# A minibinder against the allergen Asp f 15

## The starting interface

The starting design was a 69-residue minibinder set against the fungal allergen Asp f 15. All structures and effects described here came from computational prediction of the binding interface, not from measurement.

Target sequence: MKFTTPISLISLFVSSALAAPTPENEARDAIPVSVSYDPRYDNAGTSMNDVSCSNGVNGLVTKWPTFGSVPGFARIGGAPTIPGWNSPNCGKCYKLQYEQNTIYVTAIDAAPGGFNIATSAMDQLTNGMAVELGRVQATYEEADPSHCASGV

Starting binder: MEIEYDGYRIEIDRNEDGDVHLFLFPSDVAMSDANPYRFIRRADGPDPEQLTSGDDPDARRVAEEVLAQ

Backbone model:
Amino acid sequence: MKFTTPISLISLFVSSALAAPTPENEARDAIPVSVSYDPRYDNAGTSMNDVSCSNGVNGLVTKWPTFGSVPGFARIGGAPTIPGWNSPNCGKCYKLQYEQNTIYVTAIDAAPGGFNIATSAMDQLTNGMAVELGRVQATYEEADPSHCASGV
Amino acid sequence: MEIEYDGYRIEIDRNEDGDVHLFLFPSDVAMSDANPYRFIRRADGPDPEQLTSGDDPDARRVAEEVLAQ
Repeated sequence: MKFTTPISLISLFVSSALAAPTPENEARDAIPVSVSYDPRYDNAGTSMNDVSCSNGVNGLVTKWPTFGSVPGFARIGGAPTIPGWNSPNCGKCYKLQYEQNTIYVTAIDAAPGGFNIATSAMDQLTNGMAVELGRVQATYEEADPSHCASGV
Repeated sequence: MEIEYDGYRIEIDRNEDGDVHLFLFPSDVAMSDANPYRFIRRADGPDPEQLTSGDDPDARRVAEEVLAQ
């Protein structure tokens, strides 16, 4: 006569929290910075000759004659890393982080007080609150230009 | 180049074509807390133009006085 095997007890598993990434994965230090907006950066037709990154060997006008020709427009603006005319930082891509939001902006202009970006870009950074907030405290770091082109 | 003039801290930047950019910061506000008024005098243009949104007659007067120097 064959006997059936007894039913095995199923062990309950308690899910554990996943380990957070370690600090050593931060290859770049995010730098505290203010971010504000100016609606002139939303204007695709504006000449690159109107900003600090216009002409000169580091200028952008030959490559991008108007704001609208910049890859990733309207995620553009002035950066505090550009002290003035013909900076070697002209055209660099910056990752801006505010709360849970990240955007990538192309630096086309001097902004000695902090980032000054298109209103539409600051709305992306602030969940549509650019005008209401006016200015936020965020962080920045340099990013690969592919992020500015794609937006991610 | 930085100067102080009539209640503003003014940064002055000139390109190789002779265009002059001005950044006007109110002297009573930290630079990280203010958007400067921006003006340009083009080397071949007659009048300075404001590059920032929003009119401020006092900032315009100051910019015109500085650029007339």

On the binder's second strand, D13 and N15 met target W85, while nearby D17 hydrogen-bonded to target N55. On the third strand, H21 rested against target V51, and F23 and F25 joined loop residue M31 around target P112. Binder S32, A34 and N35 hydrogen-bonded to target R135. Binder R38 and R42 formed salt bridges with target D109 and D50, respectively, and the loop holding binder L51 and S53 ran along target D38, P39 and R40.

## Strand 2 and the loop facing target R135

The predicted effect of E16Y with A34P on binding was strongly negative. Binder E16 had only grazed target G56 and W85, while the A34 backbone had hydrogen-bonded to target R135. The variant could not be placed reliably. Proline restricts the backbone and may have distorted that loop, though the bulky tyrosine could also have been responsible.

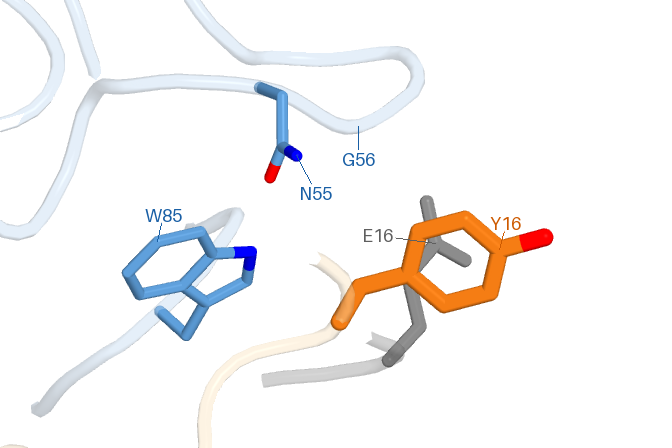
E16Y near target N55, G56 and W85, overlaid on the earlier pose, with the old side chain gray, the new one orange and target residues blue. Only one of the repeated predictions is pictured each time, with dashes for its possible hydrogen bonds; a bond that most other predictions lack is treated as absent in the text.

Carrying N15F, H21Q and S32K, the modelled complex appeared far less stable than the starting one. The original residues had contacted target W85, V51, and S34 and R135, respectively, and no dependable arrangement replaced them. A lysine near target R135 might have been repelled, but the three mutations could not be separated.

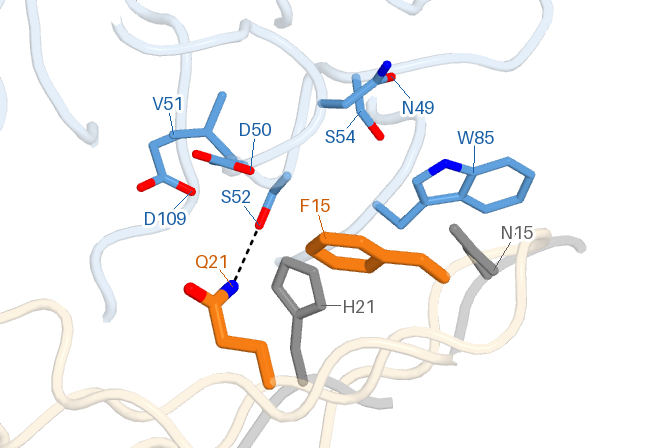
N15F and H21Q with target V51, W85 and neighboring residues.

With D13S and E16K included, the binder was expected to underperform the starting design. Binder D13 had lain against target G84 and hydrogen-bonded to the W85 backbone, a bond the shorter serine might not reach. E16K also reversed a charge at the edge of the site. The variant's position on the target was uncertain.

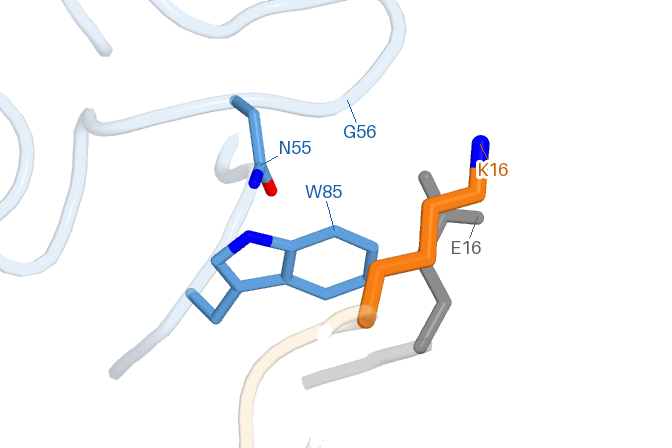
E16K beside target N55, G56 and W85.

The binder with M31Q and T52A was predicted to bind less well than the starting design. M31 had offered a nonpolar surface to target P112, and binder T52 had brushed target D38 and R40. With no trustworthy placement for the variant, the cause remained unclear.

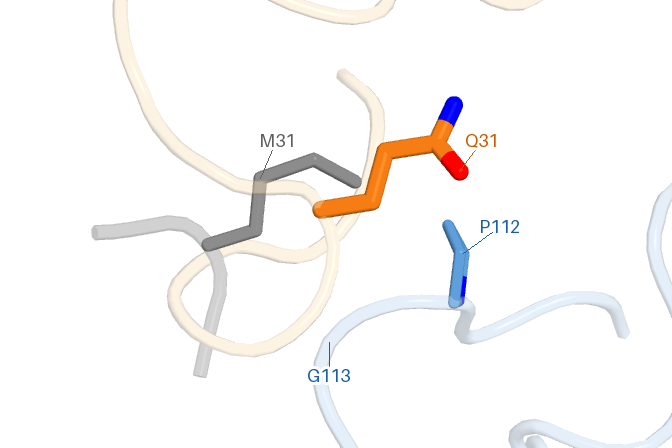
M31Q beside target P112 and G113.

Against the target, the D33F, R38D and T52N variant performed far worse in prediction than the starting design, and its docking was unresolved. Binder D33 and T52 had made only marginal contacts, but R38 had paired with target D109. An aspartate there would set acid against acid, a plausible source of the loss.

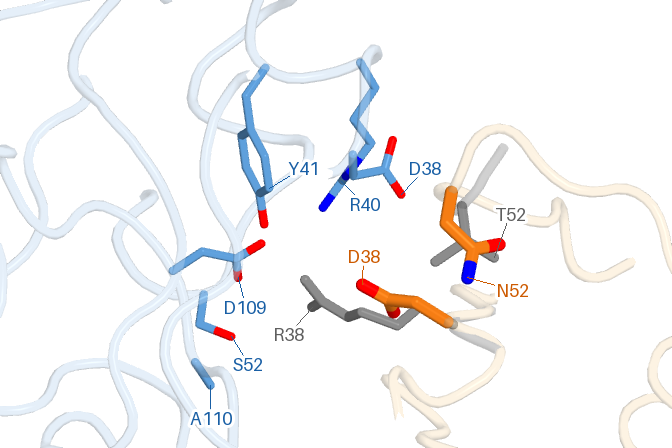
R38D and T52N, overlaid on the earlier pose, near target D38, R40 and D109.

The computed effect of S32A with N35K on binding was negative. Binder A32 kept the backbone bond to target S34 but lost the one to R135. K35 bonded to the target Y37 backbone, giving up asparagine's bonds to S36 and R135. New contacts from binder D13 to target W85 and from the D33 backbone to R135 apparently did not compensate.

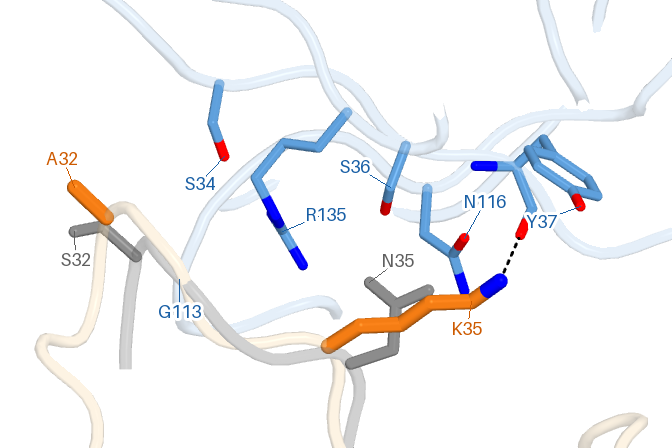
N35K and S32A with target S34, S36, Y37 and R135.

Carrying S32D, P46S and T52S, the modelled complex appeared more stable, and this became the best design so far. Binder D32 kept the backbone bonds to target S34 and R135, position 46 still made no lasting contact, and position 52 remained peripheral. Binder H21 lost target V51, and R42 lost its bond to the target N49 backbone. An acid near R135 may have helped, but the contacts did not explain the gain.

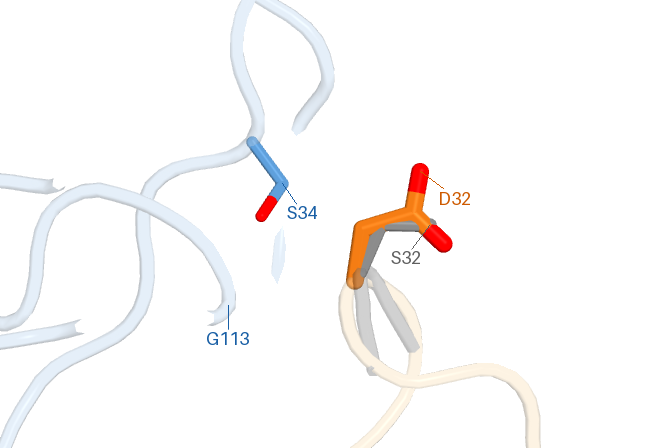
S32D beside target S34 and G113.

## Binder R38 and the target's aspartates

With R38K and R42I included, the binder was expected to fall far short of the best design so far. The arginines had formed salt bridges with target D109 and D50, and the variant found no reliable position. Lysine retained a positive charge, whereas isoleucine could not pair with D50, which made R42I the likelier cause.

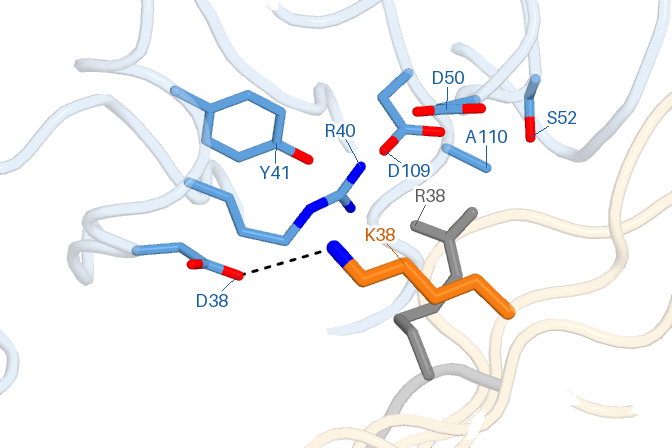
R38K among target R40, Y41, D50 and D109.

The binder with E16F and R38V was predicted to do far worse than the best design so far. F16 settled against target W85, but the short, nonpolar V38 lost the D109 salt bridge and held no other stable contact. The whole binder shifted, so the new aromatic contact was not simply an addition to the old interface.

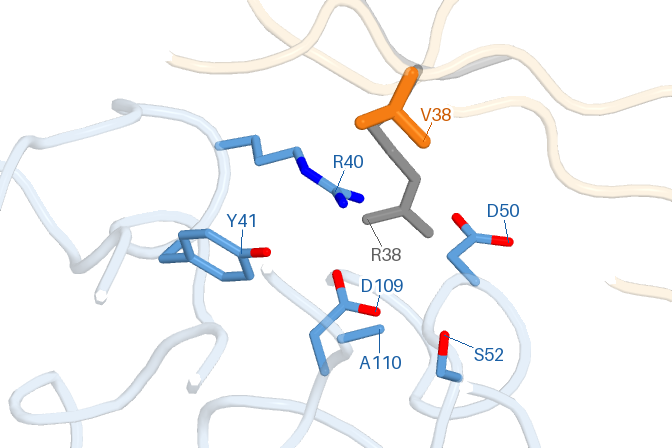
R38V near target R40, Y41 and D109.

The A34G and R38Q variant performed on par with the best design so far in prediction and was not carried forward. Binder G34 kept the backbone bond to target R135, though D32 lost its bond to target S34. Q38 gave up the D109 salt bridge but hydrogen-bonded to target R40, whose like charge had sat close to the arginine. That trade suggested a neutral polar side chain could serve between these opposite charges.

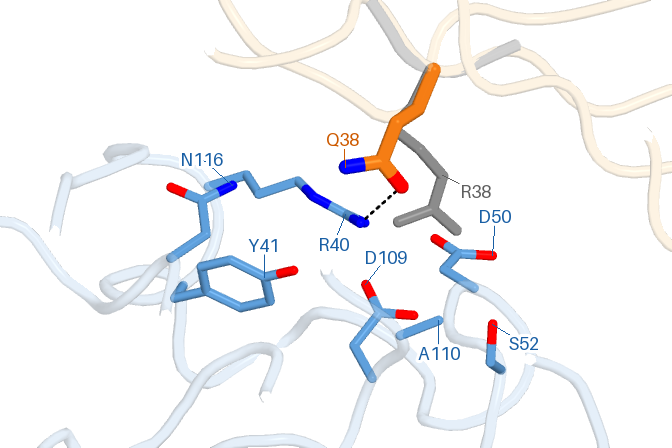
R38Q with target R40, Y41, D109 and N116.

The predicted effect of D17A with L51Y on binding was strongly negative. Alanine could not make binder D17's hydrogen bond to target N55. Binder L51 had rested against target D50 with its backbone bonded to R40, and a larger ring may have crowded that fit. The variant's placement was too uncertain to tell.

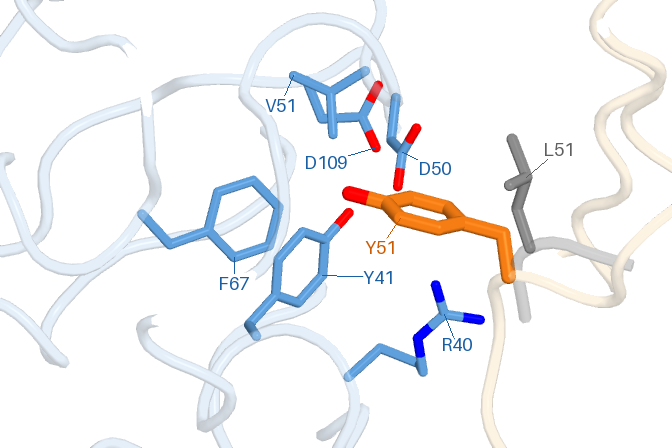
L51Y near target R40, Y41, D50 and F67.

## Strands 2 and 3 and the surrounding loops

Carrying R14Y and A34V, the modelled complex appeared more stable than the best design so far, and both mutations were kept. Binder Y14 only skimmed target W85, as arginine had, and V34 lost the backbone bond to target R135. Elsewhere, binder H21 regained target V51 and N35 bonded to the target Y37 backbone, so the benefit may have been indirect.

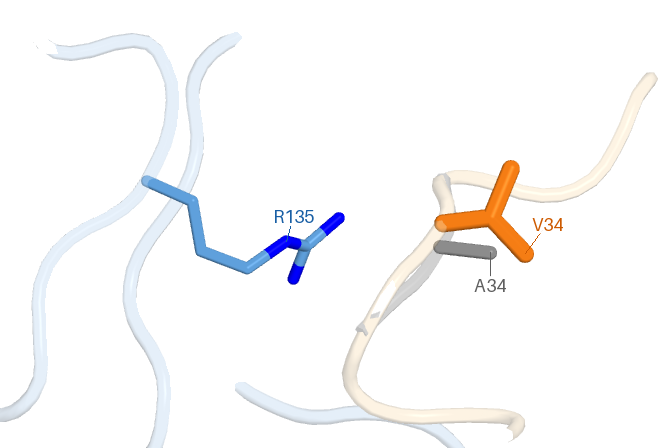
A34V beside target R135.

With F23T and R42L included, the binder was expected to underperform the best design so far by a wide margin, and it could not be positioned with confidence. Threonine removed the ring that had covered target A110 and P112, while leucine removed the charge that had paired with target D50. Either loss could have mattered.

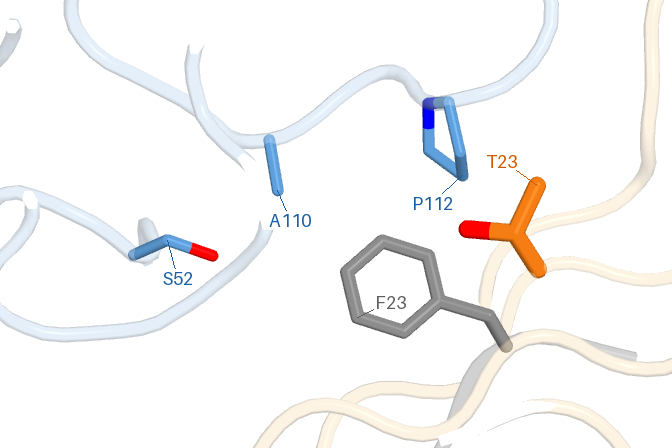
F23T near target S52, A110 and P112.

The binder with H21R and L24V was predicted to outbind the best design so far, and replaced it. Where histidine had leaned on target V51, R21 hydrogen-bonded to the backbone of N49 and V51; arginine's long reach and hydrogen-bond donors suit exposed carbonyls. Position 24 had no lasting contact before or after. Binder R38 also gained bonds to target N116 and the A110 backbone, and the Q50 backbone bonded to target R40.

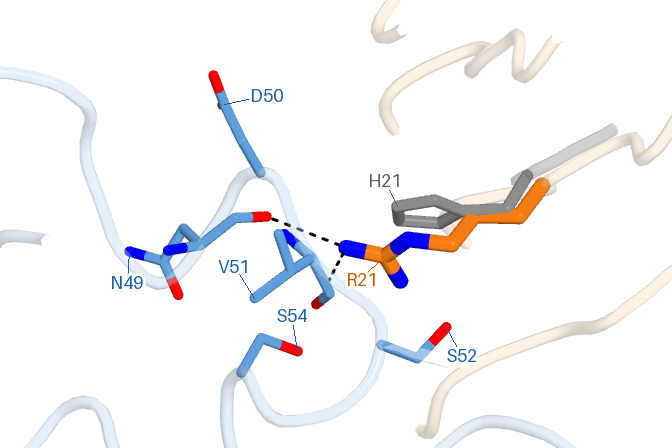
H21R with target N49, D50, V51 and S52.

The N15I and S53K variant performed far worse in prediction than the best design so far, with no credible docking. Binder N15 had lain against target W85, and S53 had hydrogen-bonded to target D38 while fitting against P39. A long lysine may not have fitted that spot, and branched isoleucine may have sat poorly on W85.

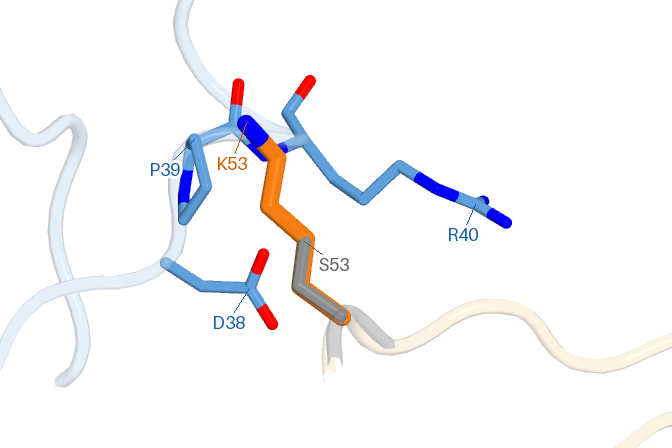
S53K, overlaid on the earlier pose, beside target D38, P39 and R40.

The computed effect of N15Q with M31E on binding was positive, giving a new best design so far. Binder Q15 stayed against target W85, while E31 left target P112 and only grazed G113. Binder R21 added a bond to the target D50 backbone and nestled against V51 and S52. These gains may have outweighed binder D13 losing target G84 and R38 losing its bond to A110.

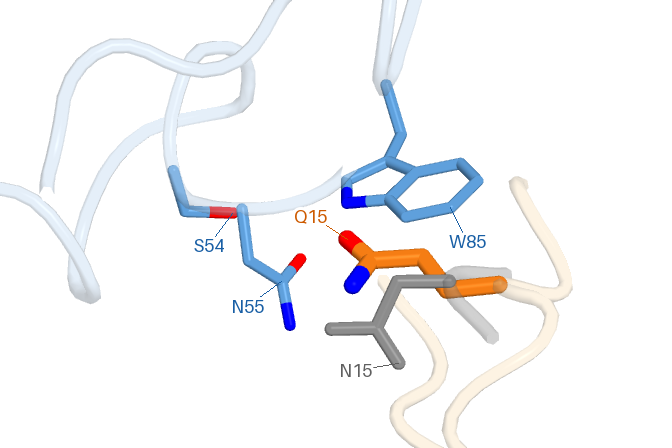
N15Q beside target S54, N55 and W85.

Carrying F23H and R42S, the modelled complex appeared far less stable than the best design so far, and its geometry was unreliable. Histidine offered target A110 and P112 a smaller, more polar ring, and serine could not form the salt bridge with target D50. Again the two positions had changed together, so neither could be singled out.

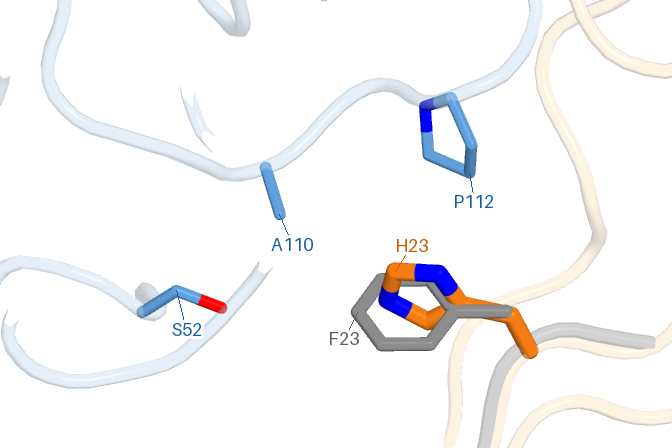
F23H, overlaid on the earlier pose, near target S52, A110 and P112.

With Q15N and E16Q included, the binder was expected to trail the best design so far badly. Both positions still touched target W85, and the D13 and R38 contacts with target G84 and A110 returned. However, binder R21 lost target S52 and the D50 backbone, and N35 lost target G113. This largely undid the contact changes seen when Q15 arrived, suggesting that its length influenced the fit, although E16Q also removed a charge.

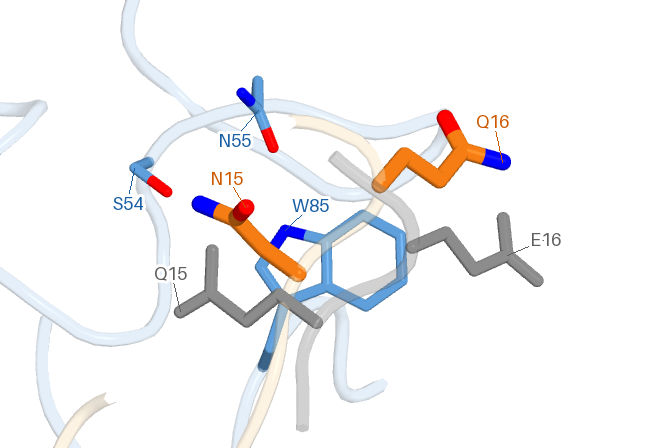
Q15N and E16Q with target S54, N55 and W85.

The binder with Q50Y and L51F was predicted to bind far more weakly than the best design so far. Both original residues had bonded to target R40 through their backbones, and L51 had also rested on target D50. No convincing placement emerged, perhaps because adjacent rings disturbed the loop's close approach.

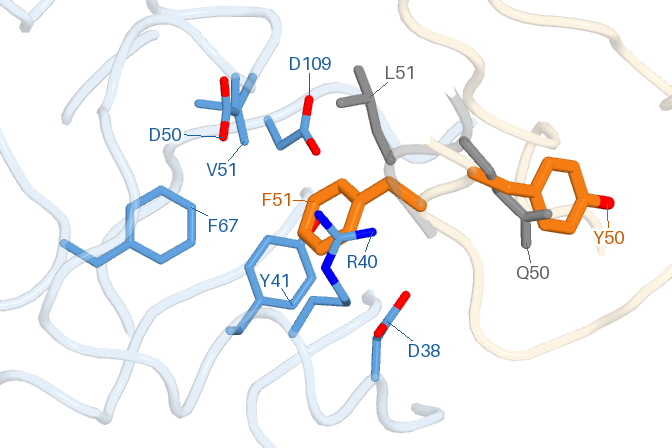
L51F and Q50Y near target R40, Y41, D50 and F67.

## What the target wants from a binder

The best design overall carried R14Y, N15Q, H21R, L24V, M31E, S32D, A34V, P46S and T52S. It was predicted to bind far better than the start, with a confidently modelled interface.

Final binder: MEIEYDGYRIEIDYQEDGDVRLFVFPSDVAEDDVNPYRFIRRADGSDPEQLSSGDDPDARRVAEEVLAQ

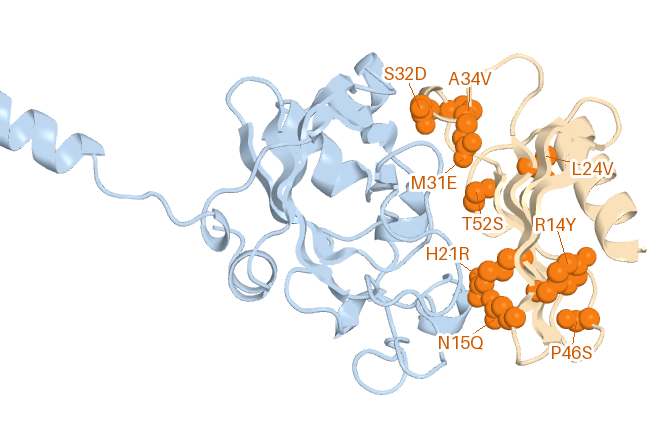
The final complex, with the target pale blue, the binder pale orange and side chains that differ from the start as orange spheres.

The predictions favored a nonpolar center ringed by polar contacts, although mutations always came in groups and individual preferences remain inferences. At the center, binder F23 and F25 presented aromatic rings to target P112, with F23 also covering A110. Beside target W85, the favored set was D13, Q15 and E16, with binder D17 bonding to target N55.

Arginine suited binder position 21, where it reached the backbone of target N49 to V51, and position 42, opposite target D50. Position 38 favored a long polar side chain: arginine ultimately bridged target D38 and D109, while glutamine appeared tolerable. Binder N35 bonded to target S36 and the G114 backbone, and binder residues 50 to 53 followed target D38 to R40 largely through backbone bonds, with leucine at 51 and a small serine at 53.

The predictions argued against combinations that removed binder F23, R42 or E16, put an acid or a short nonpolar residue at 38, placed phenylalanine or isoleucine at 15, or added bulk at 50, 51 or 53.